Substitutions in a nanobody designed against Plav_3586

The target is the bacterial UPF0102 protein Plav_3586, or possibly one domain of it, and the binder is a 123-residue nanobody. Every structure here, like every gain, loss or lack of change, is computed rather than measured.

Target sequence: MKPARFAPRAARKGNPATGLAAYRLGLRAETLAVLLLRLKGYRVVARRLKTPAGEIDLVVRRGRALAVVEVKARGEGDAAAEALLPRQQRRLERAAAHLLGRYPHFADLDLRFDVVLIVPRRWPRHLADAWRP

Starting design: QLQLQESGPGLVKPSETLSLTCTVSGGSLKSRNYLSGWIRQPPGKGLEWIGHILGSRDPDYNPSLENRVTISVDTSKNQFSLKLSSVTAADTAVYYCARRGYFKGSRGWRLVRGQGTLVTVSS

Predicted structure:
Amino acid sequence: MKPARFAPRAARKGNPATGLAAYRLGLRAETLAVLLLRLKGYRVVARRLKTPAGEIDLVVRRGRALAVVEVKARGEGDAAAEALLPRQQRRLERAAAHLLGRYPHFADLDLRFDVVLIVPRRWPRHLADAWRP
Amino acid sequence: QLQLQESGPGLVKPSETLSLTCTVSGGSLKSRNYLSGWIRQPPGKGLEWIGHILGSRDPDYNPSLENRVTISVDTSKNQFSLKLSSVTAADTAVYYCARRGYFKGSRGWRLVRGQGTLVTVSS
């Protein structure tokens, strides 16, 4: 993620330090994740993709890699949990199955599960291949 | 080894219901980790997703077809089926049944597809 720290906690007049999470929260954490991933060469295939098993925050592609991405936004005081809970992992696995069923031309891509962690005043973190079913 | 075979009439009259069955051998339909589904390829066009079921209970249908399509699973016969009602000439295509799974320890989703069966909608 760029050093442009997220927006200040609330929109503020004339505050150029819009990297503070609160001020830049007009830019959702998902939007910041998209910017990070695009800088790394990913193309966004879908945002907020609804499936019978739930919604996928982002689907991105780079070459043969097709990543189902969960965006986690945490406040500075929250206990940091980098991994998703097993129930959340299983939900995303089922959602990814529906994704692959819908798009037959994705059948030969390498499906991956990623997490993007957004914490105010810290660099965003892209955890590629964060778990395997 | 997992194999899929489509069966059903190759000719259907307009306004009638297209009905196909996929028989699965070398694997079970009871697992929740497998999609059982149908795709088609109209002449001269690309593949079109019709729908699938994850396991035996979670159907997902192409919105353009959802009012006319039903996919069902019969685990006792190890078969799953497609019914597409009110067909027109636009429904002429090669129909494939397909099954996908994610195997523990695998790096990807495995697709197994039948040979396909041509269904022609014609008077």

Numbering is sequential along each chain, not by an antibody scheme. Residues are the binder's unless identified as the target's.

The starting design sits on a mostly helical surface. Leu35 of CDR1 rests on target Ala97. In CDR2, His52 hydrogen-bonds to target His98 and Asp60 forms a salt bridge with target Arg102. Framework Trp49 and CDR3 Arg100 hydrogen-bond to the target backbone, while Trp109 covers a hydrophobic patch. Each mutant is built from and compared with the incumbent, the best design so far, and only an improvement replaces it.

1. Trp109Phe shrinks the ring lying against target Ala97, Leu100 and Leu111. Predicted binding is about the same, so tryptophan stays. Phenylalanine reaches the same residues, suggesting that the larger ring is dispensable.

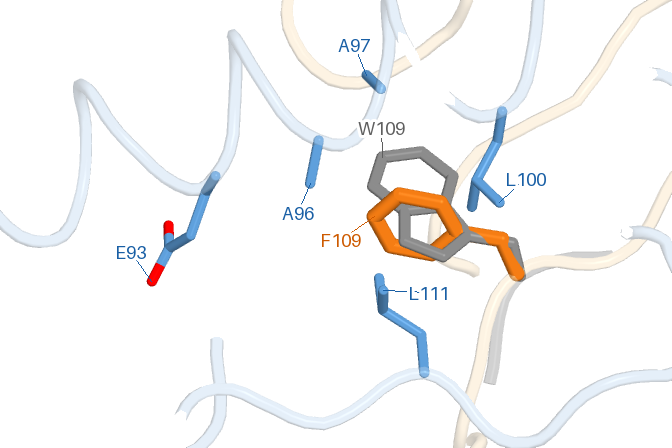
Trp109Phe near target Ala97, Leu100 and Leu111, with the old side chain gray, the new one orange and target residues blue. Here and below, any dashes link polar atoms that lie close in one sampled model; a bond that most other predictions lack is treated as absent in the text.

2. Arg100Leu replaces an arginine that touches target Leu100 and Ala107 and hydrogen-bonds to the former's backbone. Computed binding goes down. The mutant cannot be placed reliably, perhaps because leucine's side chain cannot supply that bond.

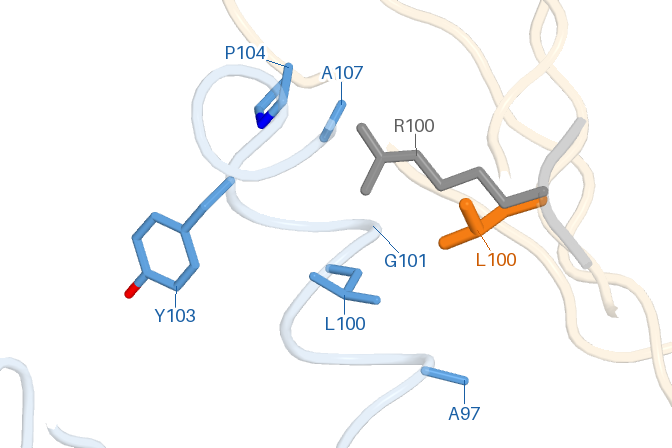
Arg100Leu, overlaid on the earlier pose, near target Leu100 and Ala107.

3. Leu54Gln/Tyr102Val/Arg107Leu alters CDR2 and CDR3. Leu54 lies against target Arg94 and His98, Tyr102 meets target Pro133, and Arg107 grazes target Leu111. The mutant is expected to be a weaker binder. No dependable pose emerges, and no single substitution can be blamed.

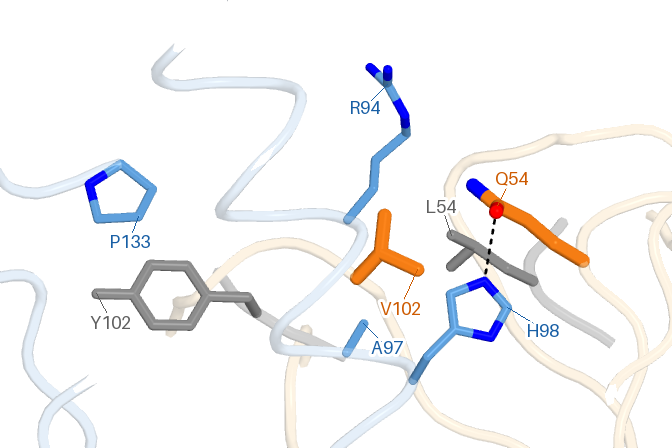
Leu54Gln and Tyr102Val with target Arg94, His98 and Pro133.

4. Leu35Thr/Arg100Tyr/Tyr102Ile changes the residues touching, respectively, target Ala97, target Leu100 and Ala107, and target Pro133. Predicted binding is weaker. The pose is uncertain; losing arginine's hydrogen bond or leucine's nonpolar surface could contribute.

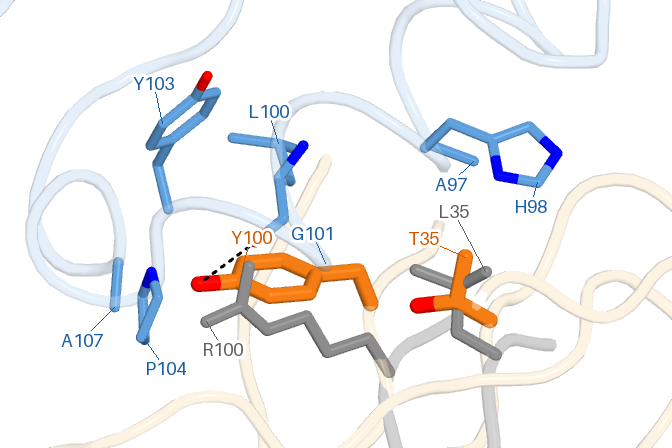
Arg100Tyr and Leu35Thr with target Ala97, Leu100 and Ala107.

5. Asp58Glu/Pro59Val/Arg107Gly replaces residues that only brush target His98, Pro52 and Leu111, respectively. Computed binding goes up, and this mutant becomes the incumbent. Glu58 forms a salt bridge with target Arg94 and a hydrogen bond to target His98. Val59 remains marginal, Gly107 has no lasting contact, and Arg100 loses its backbone hydrogen bond. Glutamate's extra reach is a plausible explanation, though it is not tested alone.

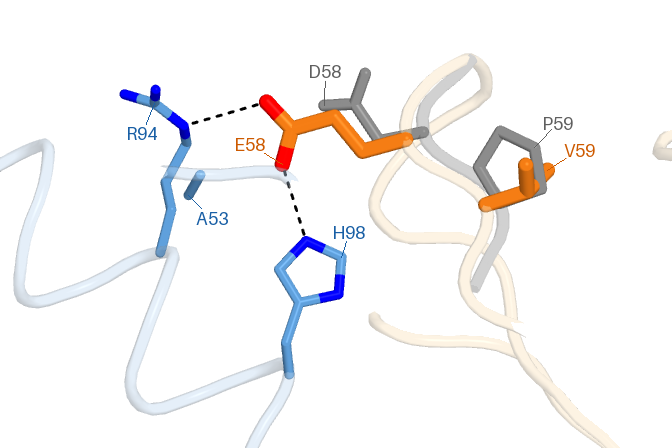
Asp58Glu and Pro59Val with target Ala53, Arg94 and His98.

6. Arg100Ile removes an arginine that now simply rests against target Leu100 and Ala107. Predicted binding is stronger, and the substitution is kept. Ile100 touches target Leu100, and binder Leu111 gains contact with target Pro104. With the hydrogen bond already gone, a nonpolar side chain probably suits this spot better. Either that changed background or isoleucine's branching could explain the contrast with leucine.

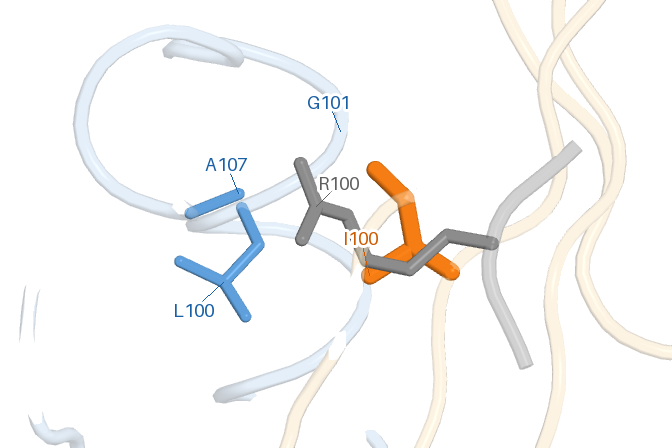
Arg100Ile beside target Leu100, Gly101 and Ala107.

7. Leu35Tyr enlarges a side chain nestled against target Ala97 and Gly101. Computed binding drops sharply. There is no trustworthy pose, but such small target residues let the helix approach closely, probably leaving too little room for a ring.

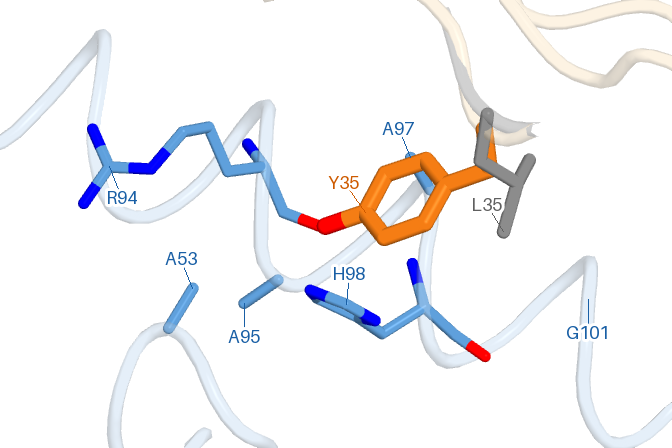
Leu35Tyr, overlaid on the earlier pose, near target Ala97, His98 and Gly101.

8. Glu58Asp/Trp109Arg shortens the acid contacting target Pro52, Arg94 and His98, and replaces the ring covering target Ala97, Leu100, Leu111 and Phe113. A weaker binder is expected. The pose shifts, Asp58 keeps only the hydrogen bond to target His98, and Arg109 finds no stable partner. Both the lost salt bridge and the lost hydrophobic packing may matter.

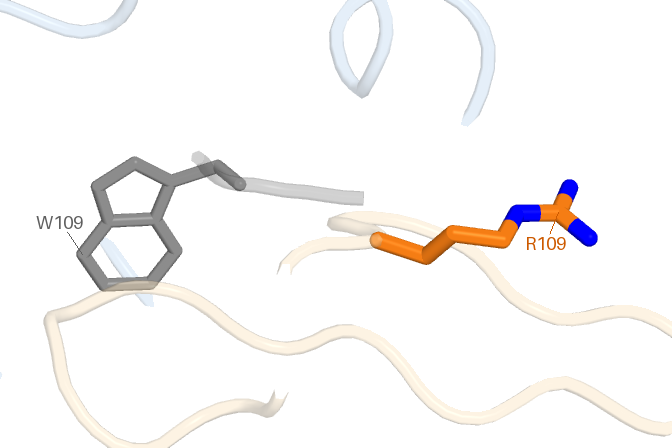
Trp109Arg, with the old binder superimposed on the new pose.

9. Arg32Trp/Asn33Lys changes Arg32, which sits near the similarly charged target Arg94, and Asn33, which has no lasting contact. Computed binding holds roughly level, and the incumbent stands. Trp32 does not engage, while Lys33 skims target Arg90, so one unfavorable charge pairing may simply replace another.

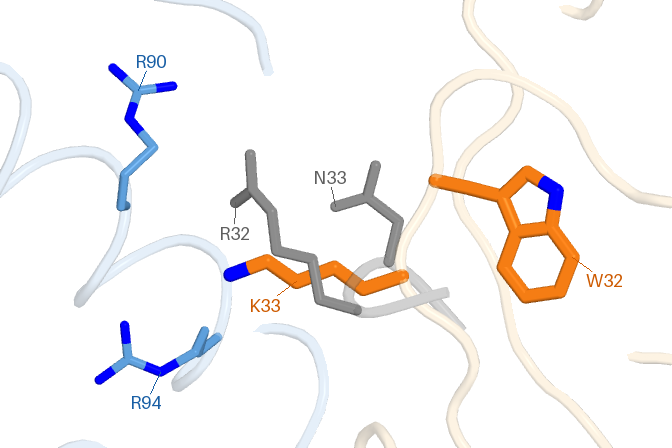
Arg32Trp/Asn33Lys near target Arg90 and Arg94, with the old binder superimposed on the new pose.

10. Tyr102Ile/Trp109Ile replaces two aromatics, the first on target Pro133 and the second on target Ala97, Leu100, Leu111 and Phe113. The mutant is expected to be a stronger binder and becomes the incumbent. The isoleucines retain those contacts, and Ile109 adds target Glu93. Framework Ile39 and Leu47 meet target Pro104 and Leu35 reaches target His98, although Leu54's contacts and Glu58's salt bridge disappear. Together, the smaller side chains may let the framework settle closer.

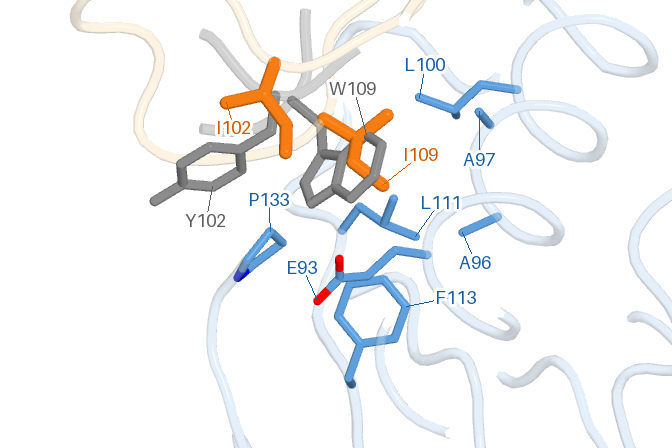
Tyr102Ile/Trp109Ile with target Glu93, Leu100, Leu111, Phe113 and Pro133.

11. Asn33Tyr/Val59Thr alters two residues with no persistent hold on the target. Predicted binding is much weaker. Tyr33 lies against target Arg94 and Thr59 grazes target Pro52. Meanwhile, Arg32 approaches target Arg90 and Ile109 leaves target Ala97. Repulsion and lost packing may contribute, but other contacts are gained, and the size of the drop is unexplained.

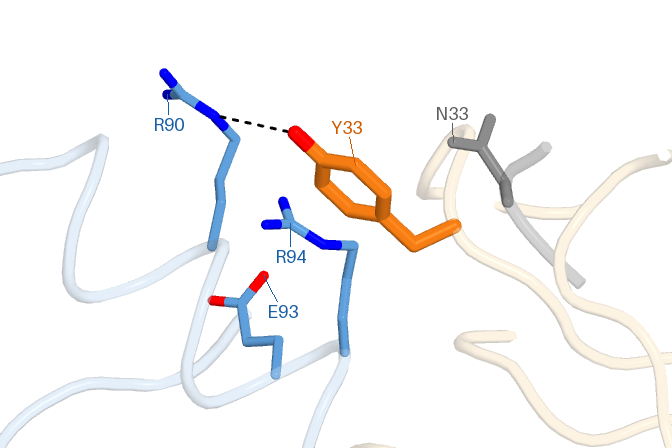
Asn33Tyr with target Arg90, Glu93 and Arg94.

12. Ile109Tyr puts a ring where isoleucine touches target Glu93, Ala97, Leu100, Leu111 and Phe113. Computed binding falls steeply, with no reliable pose. Since tryptophan and phenylalanine both fit earlier, the trouble may be tyrosine's hydroxyl or tighter seating in this incumbent.

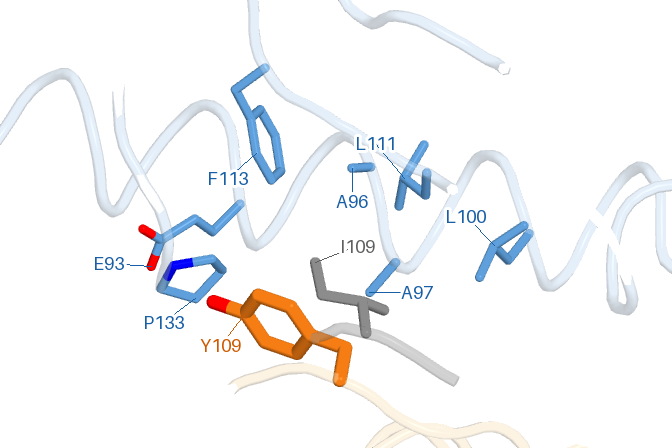
Ile109Tyr, overlaid on the earlier pose, near target Leu100, Leu111 and Phe113.

13. Phe103Asp/Lys104Arg changes two CDR3 residues that lack stable target contacts. A far weaker binder is predicted. Neither new side chain engages, yet the pose moves and Leu47, Trp49 and Ile100 each lose some packing. An indirect effect on loop shape is possible.

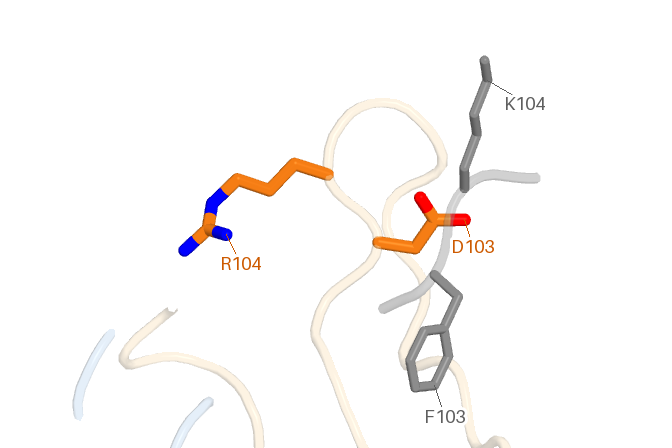
Phe103Asp/Lys104Arg, with the old binder superimposed on the new pose.

14. Ser31Asp/Asn33Tyr/Leu35Val reworks CDR1 positions of which only Leu35 steadily touches the target, at its Ala97 and His98. Computed binding goes down. Asp31 finds no partner, Tyr33 hydrogen-bonds to target Glu93, and Val35 retains only target Ala97. The pose shifts and framework packing on target Gly101 and Pro104 is lost, though the cause of the decline is unclear.

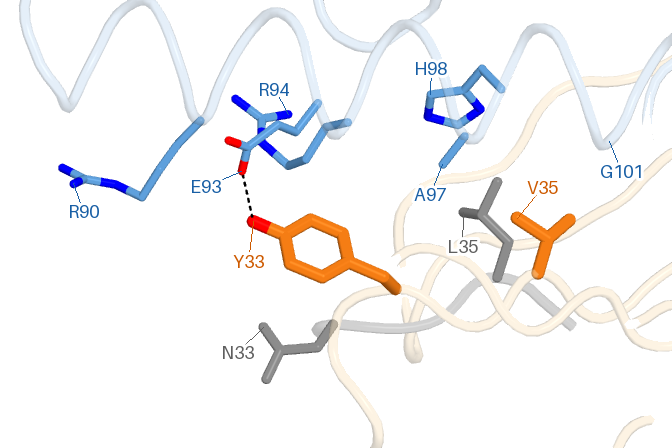
Leu35Val and Asn33Tyr with target Glu93, Ala97 and His98.

15. Asn33Tyr/Leu35Val again replaces the unengaged asparagine and the leucine on target Ala97 and His98, leaving Ser31 alone. Predicted binding is essentially unchanged, and the incumbent remains. Tyr33 bonds to target Glu93 and leans on target Arg94, perhaps offsetting the same framework losses. Comparison with mutant 14 implicates Ser31Asp in that decline, despite its lack of direct contact.

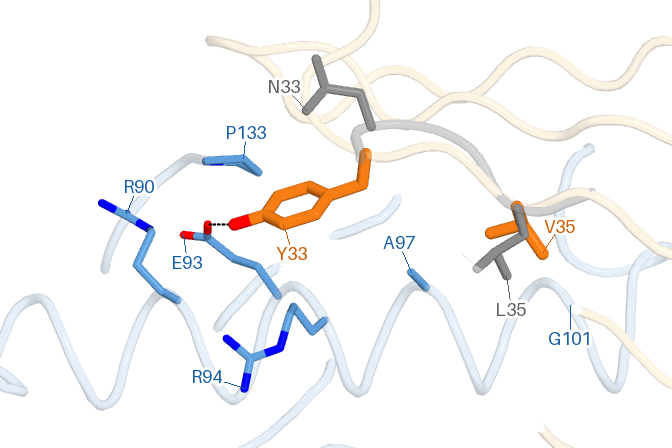
Asn33Tyr/Leu35Val near target Glu93, Arg94 and Ala97, with the old binder superimposed on the new pose.

16. Lys104Arg preserves the charge of a residue with no lasting target contact. Predicted binding is far weaker. Arg104 meets target Pro133 and Ile102 gains target Glu93, additions that do not explain the loss. This substitution alone could account for mutant 13's result.

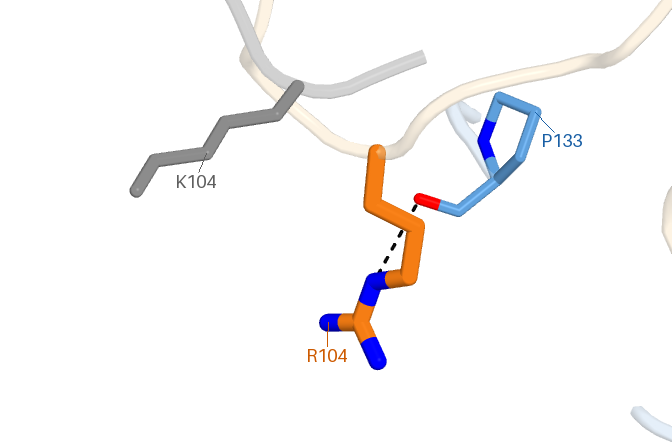
Lys104Arg near target Pro133, with the old binder superimposed on the new pose.

The best design overall is mutant 10, which carries Asp58Glu/Pro59Val/Arg100Ile/Tyr102Ile/Arg107Gly/Trp109Ile. It has a confidently modelled interface and much stronger predicted binding than the starting design.

Final design: QLQLQESGPGLVKPSETLSLTCTVSGGSLKSRNYLSGWIRQPPGKGLEWIGHILGSREVDYNPSLENRVTISVDTSKNQFSLKLSSVTAADTAVYYCARIGIFKGSGGIRLVRGQGTLVTVSS

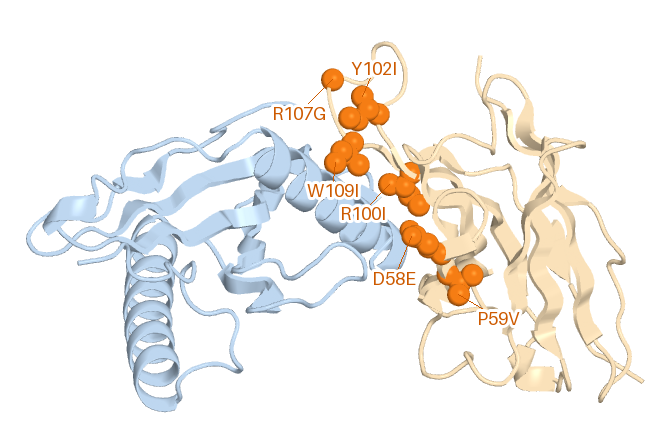
The final complex, with the target pale blue, the binder pale orange and side chains that differ from the start as orange spheres.

Against this target, the predictions favor compact hydrophobic side chains: Leu35 and Ile100 along the target helix from Ala97 to Gly101, Ile109 on the patch around target Leu100, Leu111 and Phe113, and Ile102 on target Pro133. Of the isoleucines, only Ile100 shows its benefit alone; the other two improve the design as a pair. Binder Ile39, Leu47 and Leu111 add nonpolar packing on target Pro104, and Trp49 covers target Gly101 and Arg102. The enduring polar partners are His52 for target His98 and Asp60 for target Arg102.

The predictions argue against tyrosine at binder positions 35 and 109, arginine at 104, and probably arginine at 109 and aspartate at 31. They also favor caution outside the interface, where even a conservative substitution can sharply weaken computed binding.